Student: What surface does this minibinder cover on its target, an ABM domain-containing protein from an Acidimicrobiaceae bacterium?

The target sequence: MTKKIRFWAEYDVKPGCIDQLREVVQQQSRWAEDGEPGSLAMNWYLSPDGSRLYTFATEEDMDATWFHSKRWSENPFAEPFGELVETRRMCMYGPIDDKYKELMSKAGIEIEYFEWLTGFDRQTN

The starting binder: SSEKIARILARLAFSLMFKYFDDDDDDDDDSEEIKSEIKAVVRLLLEVTGDGSKIAKSILNFLN

Computed backbone of the complex, before any changes:
Amino acid sequence: MTKKIRFWAEYDVKPGCIDQLREVVQQQSRWAEDGEPGSLAMNWYLSPDGSRLYTFATEEDMDATWFHSKRWSENPFAEPFGELVETRRMCMYGPIDDKYKELMSKAGIEIEYFEWLTGFDRQTN
Amino acid sequence: SSEKIARILARLAFSLMFKYFDDDDDDDDDSEEIKSEIKAVVRLLLEVTGDGSKIAKSILNFLN
């Protein structure tokens, strides 16, 4: 069983915003990379026509997940990002603790949670 | 714009909710002060959105 927590989100992108979106997403990705050592990966993907944005991220464990989430509530790029997208779906994968789920539920944040079944993470140099 | 204000208020409400759920918090005066601050923020969020914030409604229902 892995301790890693994965996060997936889907966004609709407002028309005509692709260049601005690329800049803002790059800024917040860098902000996470610079300040969140437990966030092992954060990657963003666009549909070919630029109308859909996806993110897939990996936290090393639940402590890193709490750190990232708390820090992200103070993300300085949240406002410019929010002007460009609408959130469609959020998913979390792994052993997410009940207190975290309770916070999200009580805050009205809809997340689909999935338990780890099987798998591996290959170690890289 | 009211959409911008709503996003700011929602984010502030989130930040306060994390403080309320922080493992370091006690169940004393600090918790009641944070709870009161959250209620004020989410009531303003409801006013700005014309009762259209699912986040604000959910938080108020939880806090009473």

Tutor: It covers a mostly helical surface, taking in parts of the stretches from Trp66 to Glu83 and from Lys99 to Ala107, plus the loop from Gly108 to Glu110. Hydrophobic and charged side chains there meet the binder's first and third helices. All structures and mutation effects here come from computational prediction, and none is measured. Each candidate is compared with the baseline, the best design so far.

Student: What does glutamine in place of Phe18, in the binder's first helix, do?

Tutor: Predicted affinity falls sharply. Phe18 lies against the target's Trp66, Ser69, Lys70, Ser73, Leu103 and Met104. The candidate cannot be placed reliably, but a polar amide probably suits this partly oily patch poorly. Phenylalanine stays.

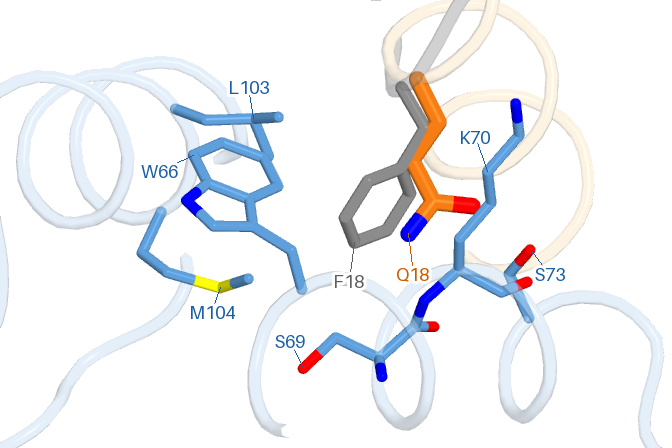
Glutamine (orange) in place of Phe18 (gray), laid onto the earlier design's pose, with target Trp66, Lys70, Leu103 and Met104 in blue. In every panel, a dashed line is a polar contact in that particular model; some don't hold up in repeat predictions, and the text doesn't count them.

Student: And alanine in place of Phe14, a turn away?

Tutor: The modelled interaction gets much weaker, so the baseline stands. Phe14 rests on the target's Ala107 and Ile109. No dependable arrangement emerges with alanine, whose methyl group is presumably too small to cover them.

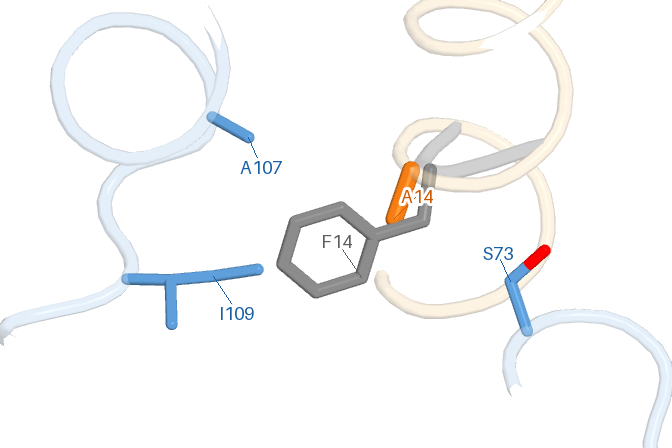
Alanine in place of Phe14, near target Ser73, Ala107 and Ile109.

Student: What about tyrosine in place of Ser58, in the third helix?

Tutor: That is expected to reduce affinity greatly, and serine remains. Ser58 hydrogen-bonds to the target backbone at Ser105, Lys106 and Gly108. Such a close approach may leave no room for a ring, though the candidate's position is too uncertain to confirm this.

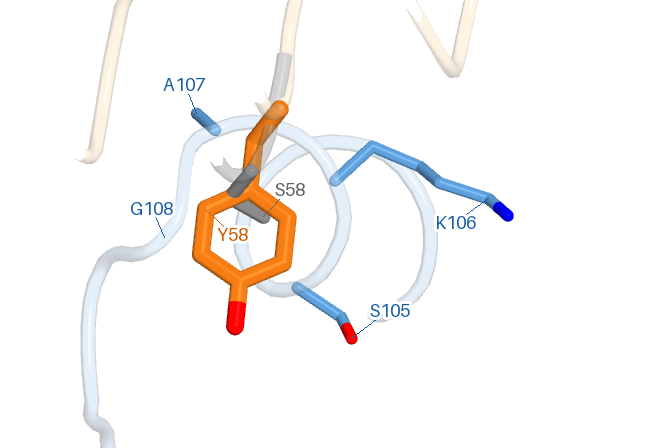
Tyrosine in place of Ser58, beside target Ser105 through Gly108.

Student: How does leucine in place of Met17, in the first helix, fare?

Tutor: Predicted affinity falls, and the mutation is dropped. Met17 lies across the target's Lys106 and Ala107, while the candidate has no well-defined fit. Leucine is also hydrophobic, so methionine's longer, unbranched shape may be what matters.

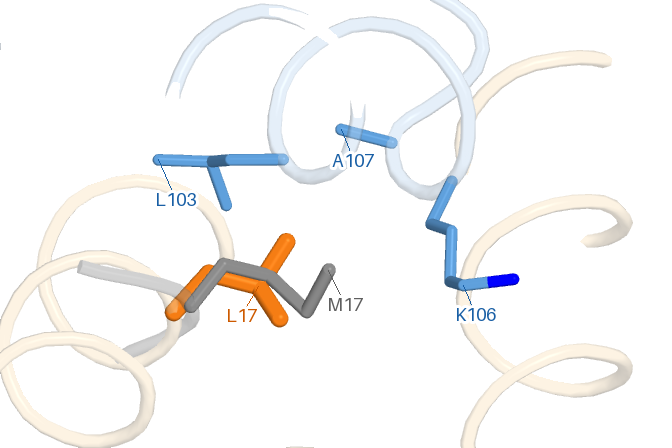
Leucine in place of Met17, with target Leu103, Lys106 and Ala107.

Student: And tryptophan in place of Phe21, further along that helix?

Tutor: The modelled interaction weakens. Phe21 nestles against the target's Lys99, Glu102, Leu103 and Lys106, and its backbone hydrogen-bonds to Lys99. Tryptophan's double ring may be too bulky, although its contacts cannot be read with confidence. The baseline is unchanged.

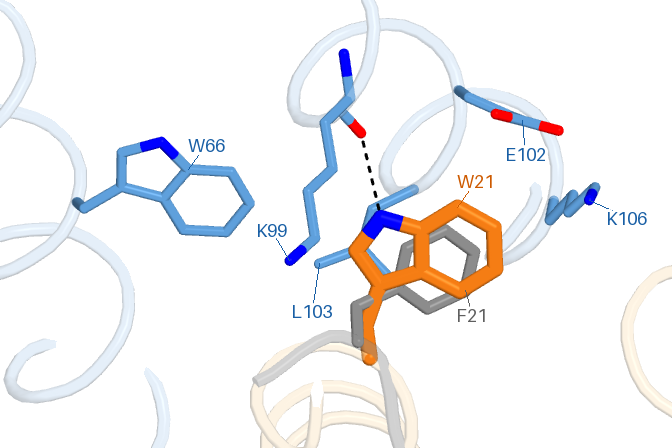
Tryptophan in place of Phe21, among target Lys99, Glu102, Leu103 and Lys106.

Student: What happens with asparagine in place of Ser15, also in the first helix?

Tutor: It is expected to reduce affinity, so serine stays. Ser15 only grazes the target's Ser73 and Glu74, whereas asparagine hydrogen-bonds to Ser73's side chain and backbone. Binder Glu3 also gains a salt bridge to target Lys14, and binder Met17 reaches target Leu103. These added contacts do not explain the decline.

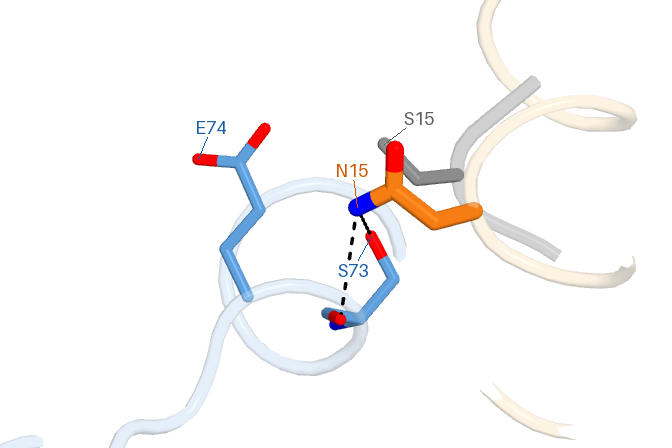
Asparagine in place of Ser15, next to target Ser73 and Glu74.

Student: What about isoleucine in place of Phe18?

Tutor: Predicted affinity rises sharply, and this becomes the baseline. Isoleucine keeps contact with the target's Ser69, Lys70 and Leu103, here giving up Trp66, Ser73 and Met104. Binder Arg11 gains packing and a salt bridge with target Glu79. Given the glutamine result, the site seems to favor a compact hydrophobic group, which may let the helix settle better than a ring does.

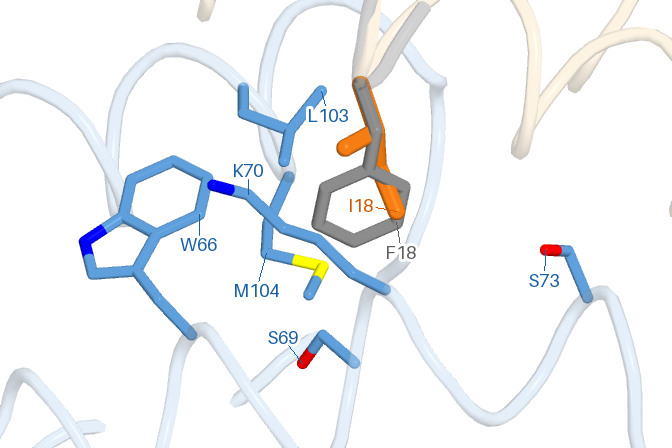
Isoleucine in place of Phe18, with target Trp66, Ser69, Lys70 and Leu103.

Student: And isoleucine in place of Arg11, in the same helix?

Tutor: The modelled interaction gets stronger, and the mutation joins Ile18 in the baseline. Isoleucine still touches the target's Ala78 and Glu79, without arginine's salt bridge. Binder Arg7 gains packing against Glu79, while binder Lys4 loses a salt bridge to target Glu83 and binder Phe14 leaves target Ala107. Nonpolar packing may matter more than charge at this position.

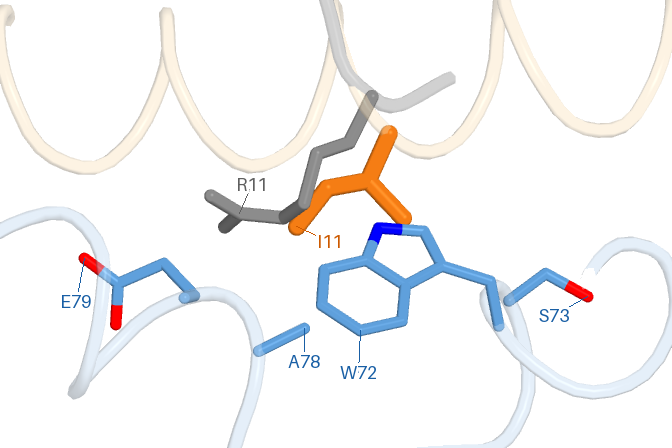
Isoleucine in place of Arg11, near target Trp72, Ser73, Ala78 and Glu79.

Student: What does glutamine in place of Met17 do?

Tutor: Predicted affinity drops steeply, so methionine is retained. In this baseline it touches the target's Leu103, Lys106 and Ala107; with glutamine, no trustworthy complex emerges. Glutamine is similar in length but polar, so together with leucine it suggests that both shape and hydrophobicity count.

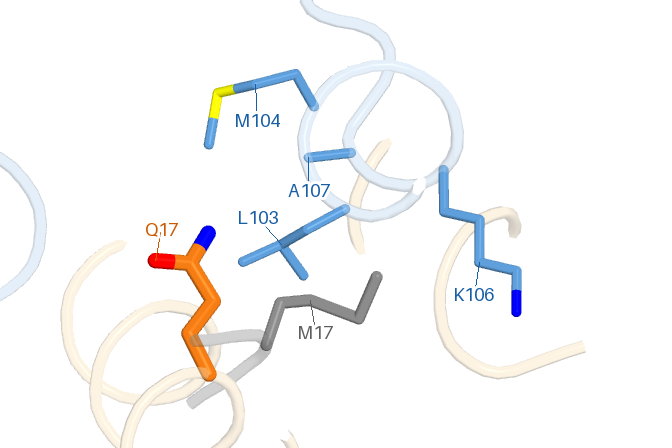
Glutamine in place of Met17, with target Leu103, Met104, Lys106 and Ala107.

Student: How about glutamate in place of Phe62, in the third helix?

Tutor: It is expected to reduce affinity substantially and is discarded. Both side chains lie against target Lys106, but glutamate forms no salt bridge with it. Elsewhere, binder Ile8 gains contact with target Glu79. A ring probably covers the lysine's hydrocarbon stem better than a carboxylate can.

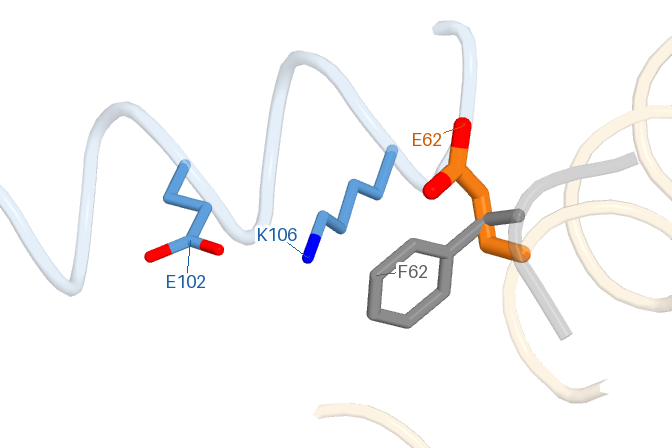
Glutamate in place of Phe62, beside target Glu102 and Lys106.

Student: And methionine in place of Ile8, in the first helix?

Tutor: Predicted affinity is about the same, and Ile8 stays. Isoleucine just brushes target Glu79, while methionine packs against it. More contact with that charged residue apparently adds little from here.

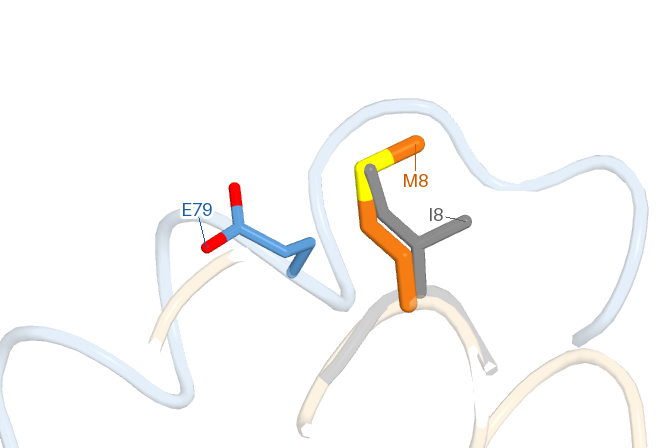
Methionine in place of Ile8, next to target Glu79.

Student: What comes of tryptophan in place of Ile59, in the third helix?

Tutor: The modelled interaction becomes far weaker. Ile59 sits on target Ala107 and makes a backbone-to-backbone hydrogen bond with target Lys106. Tryptophan touches Lys106 and bonds to its backbone, but leaves Ala107. Binder Phe14 and Ile55 pick up Ala107, and Ile55 also target Gly108, yet Lys106 loses its packing with binder Met17 and its bond to binder Ser58. The large ring seems to disturb its neighbors. It is not kept.

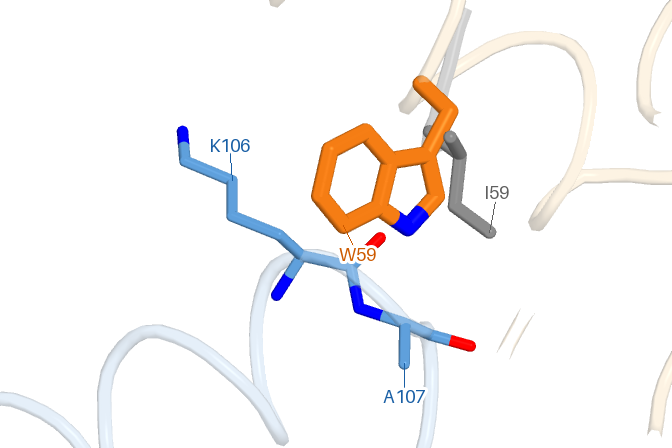
Tryptophan in place of Ile59, with target Lys106 and Ala107.

Student: And threonine in place of Ile59?

Tutor: Predicted affinity again falls a long way, leaving isoleucine in the baseline. The backbone bond to target Lys106 survives, but packing against target Ala107 disappears. Both replacements lose that contact, which suggests that a well-fitted hydrophobic side chain is needed there.

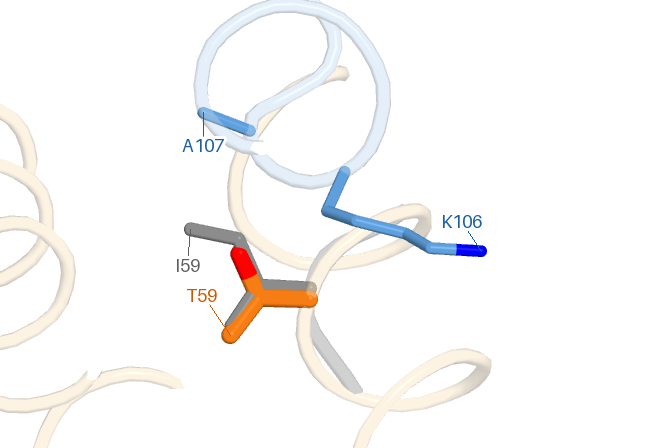
Threonine in place of Ile59, beside target Lys106 and Ala107.

Student: What about methionine in place of Ile55, a turn earlier?

Tutor: That is expected to enhance affinity, and it is carried forward. In the baseline, Ile55 only skims the target's Ala107 and Gly108. Methionine packs against target Ile109, probably because its longer, flexible chain reaches that hydrophobic loop residue more easily.

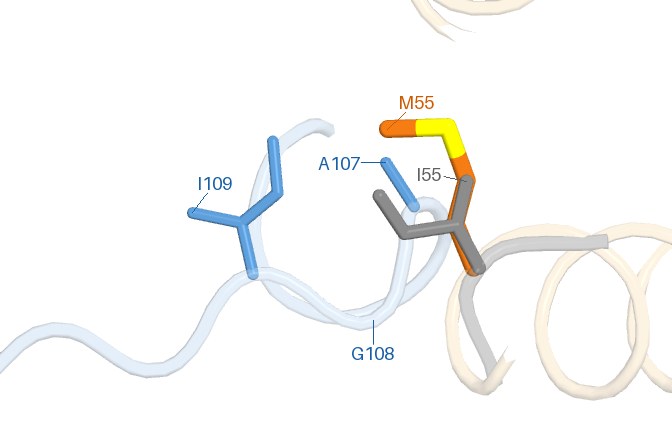
Methionine in place of Ile55, near target Ala107, Gly108 and Ile109.

Student: And arginine in place of Lys54, next door?

Tutor: The modelled interaction is essentially unchanged, so lysine remains. Either residue forms a salt bridge with target Glu110, and either positive group seems to serve.

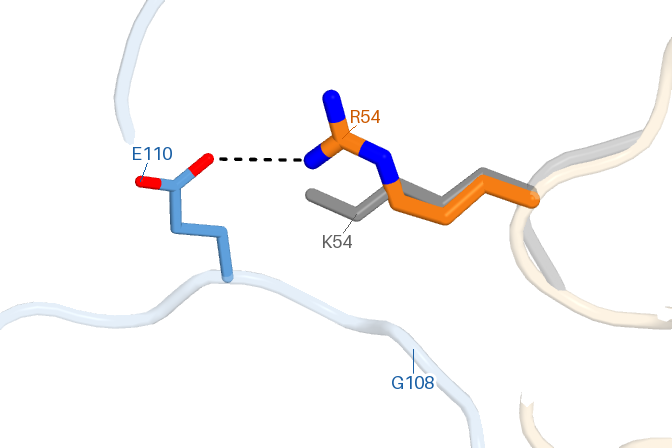
Arginine in place of Lys54, with target Gly108 and Glu110.

Student: How does glycine in place of Asp51, in a binder loop, fare?

Tutor: Predicted affinity holds roughly steady, and aspartate stays. Neither residue makes lasting contact with the target, which plausibly explains why removing the charge matters little.

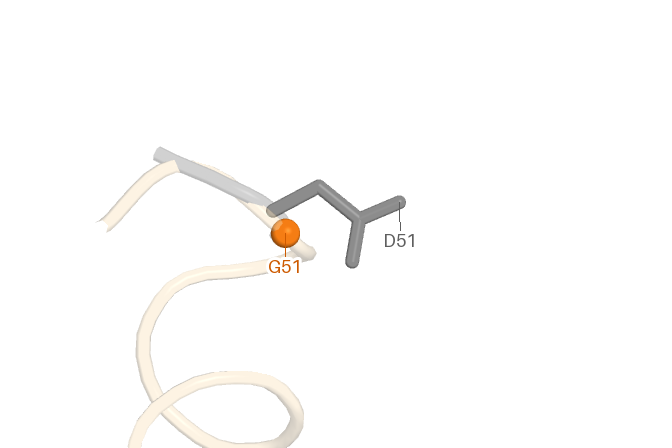
Glycine in place of Asp51, with no target residue close enough to draw.

Student: What does leucine in place of Phe21 do?

Tutor: It is expected to reduce affinity. Leucine keeps the backbone bond to target Lys99 and contact with target Leu103, but loses Glu102 and Lys106. Binder Met17 also leaves target Ala107, although binder Arg7 gains a hydrogen bond to target Glu79's backbone. With tryptophan disfavored too, phenylalanine appears the best size of those tried, and it remains.

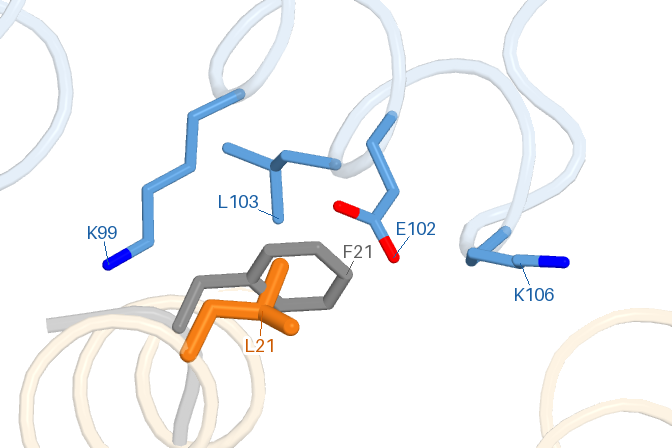
Leucine in place of Phe21, among target Lys99, Glu102, Leu103 and Lys106.

Student: And phenylalanine in place of Met55?

Tutor: The modelled interaction gets weaker, so Met55 is kept. The ring touches target Ala107 as well as Ile109, and binder Arg7 gains a bond to target Glu79's backbone. However, binder Lys54 loses its salt bridge to target Glu110, and binder Ser58 and Ile59 lose their bonds to the target backbone at Ser105 and Lys106, respectively. A rigid ring may nudge the third helix out of position.

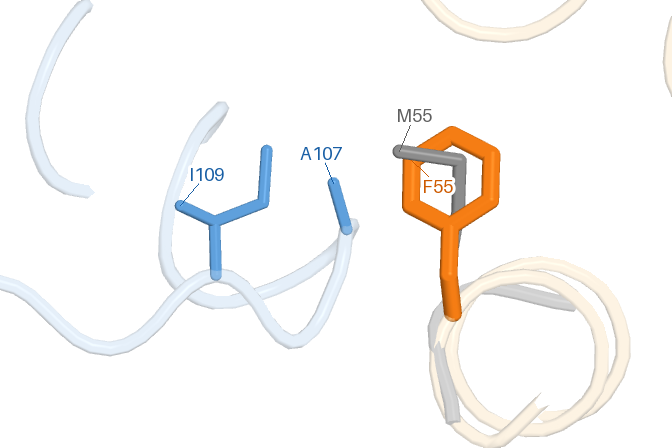
Phenylalanine in place of Met55, with target Ala107 and Ile109.

Student: What about tyrosine in place of Phe62?

Tutor: Predicted affinity hardly moves, and the baseline stands. Tyrosine rests on target Lys106 as phenylalanine does, though binder Met17 loses contact with target Ala107. Set beside the glutamate result, this suggests that the ring matters and an added hydroxyl is tolerated.

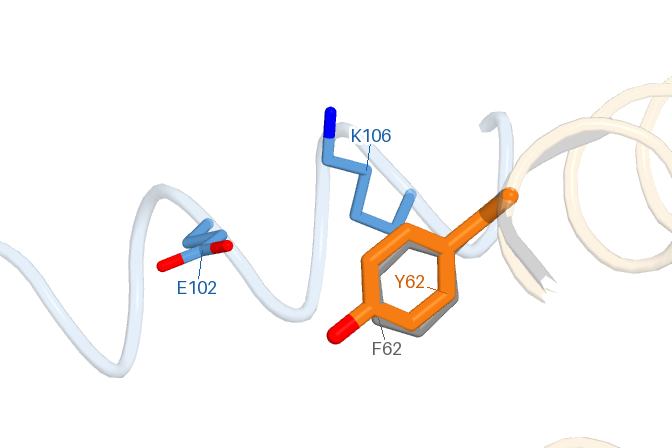
Tyrosine in place of Phe62, near target Glu102 and Lys106.

Student: Which design comes out best overall?

Tutor: The one with isoleucine in place of both Arg11 and Phe18, and methionine in place of Ile55. Its predicted affinity is far above the starting binder's, and its interface is modelled with confidence.

Its sequence: SSEKIARILAILAFSLMIKYFDDDDDDDDDSEEIKSEIKAVVRLLLEVTGDGSKMAKSILNFLN

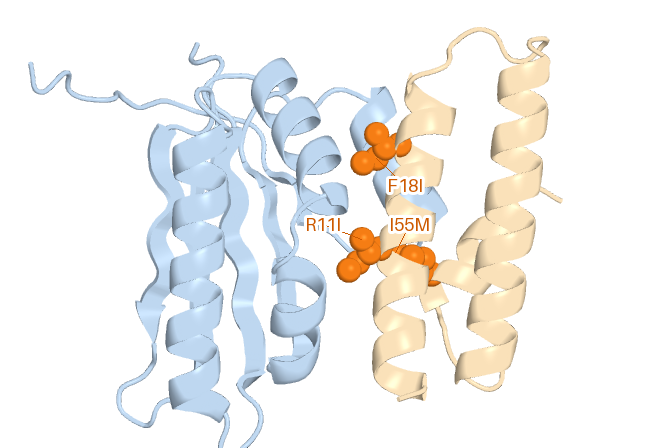
The whole final complex, with the target pale blue, the binder pale orange and the side chains that differ from the start as orange spheres.

Student: So what does this target want from a binder?

Tutor: The predictions favor hydrophobic side chains of closely matched size. On the binder's first helix, that means compact Ile11 against target Ala78 and Glu79, and Ile18 against target Trp66, Ser69 and Lys70 in the final model. Aromatic Phe14 and Phe21 and flexible Met17 cover the target's surface around Leu103, Lys106 and Ile109.

On the third helix, they favor flexible Met55 on target Ile109, small Ser58 bonding to the target backbone, Ile59 on target Ala107, and an aromatic ring at position 62 over target Lys106. A positive residue at binder position 54 pairs with target Glu110. Binder Arg7, Asp22 and Asp24 also form salt bridges, with target Glu79, Lys70 and Lys99 respectively, though no mutation tests them.

The predictions disfavor the polar replacements tried at binder positions 17, 18, 59 and 62, smaller residues at 14 and 21, leucine at 17, asparagine at 15, and added aromatic bulk at 21, 55, 58 and 59. Extra contacts alone do not ensure higher predicted affinity, especially when they come at the cost of bonds to the target's backbone.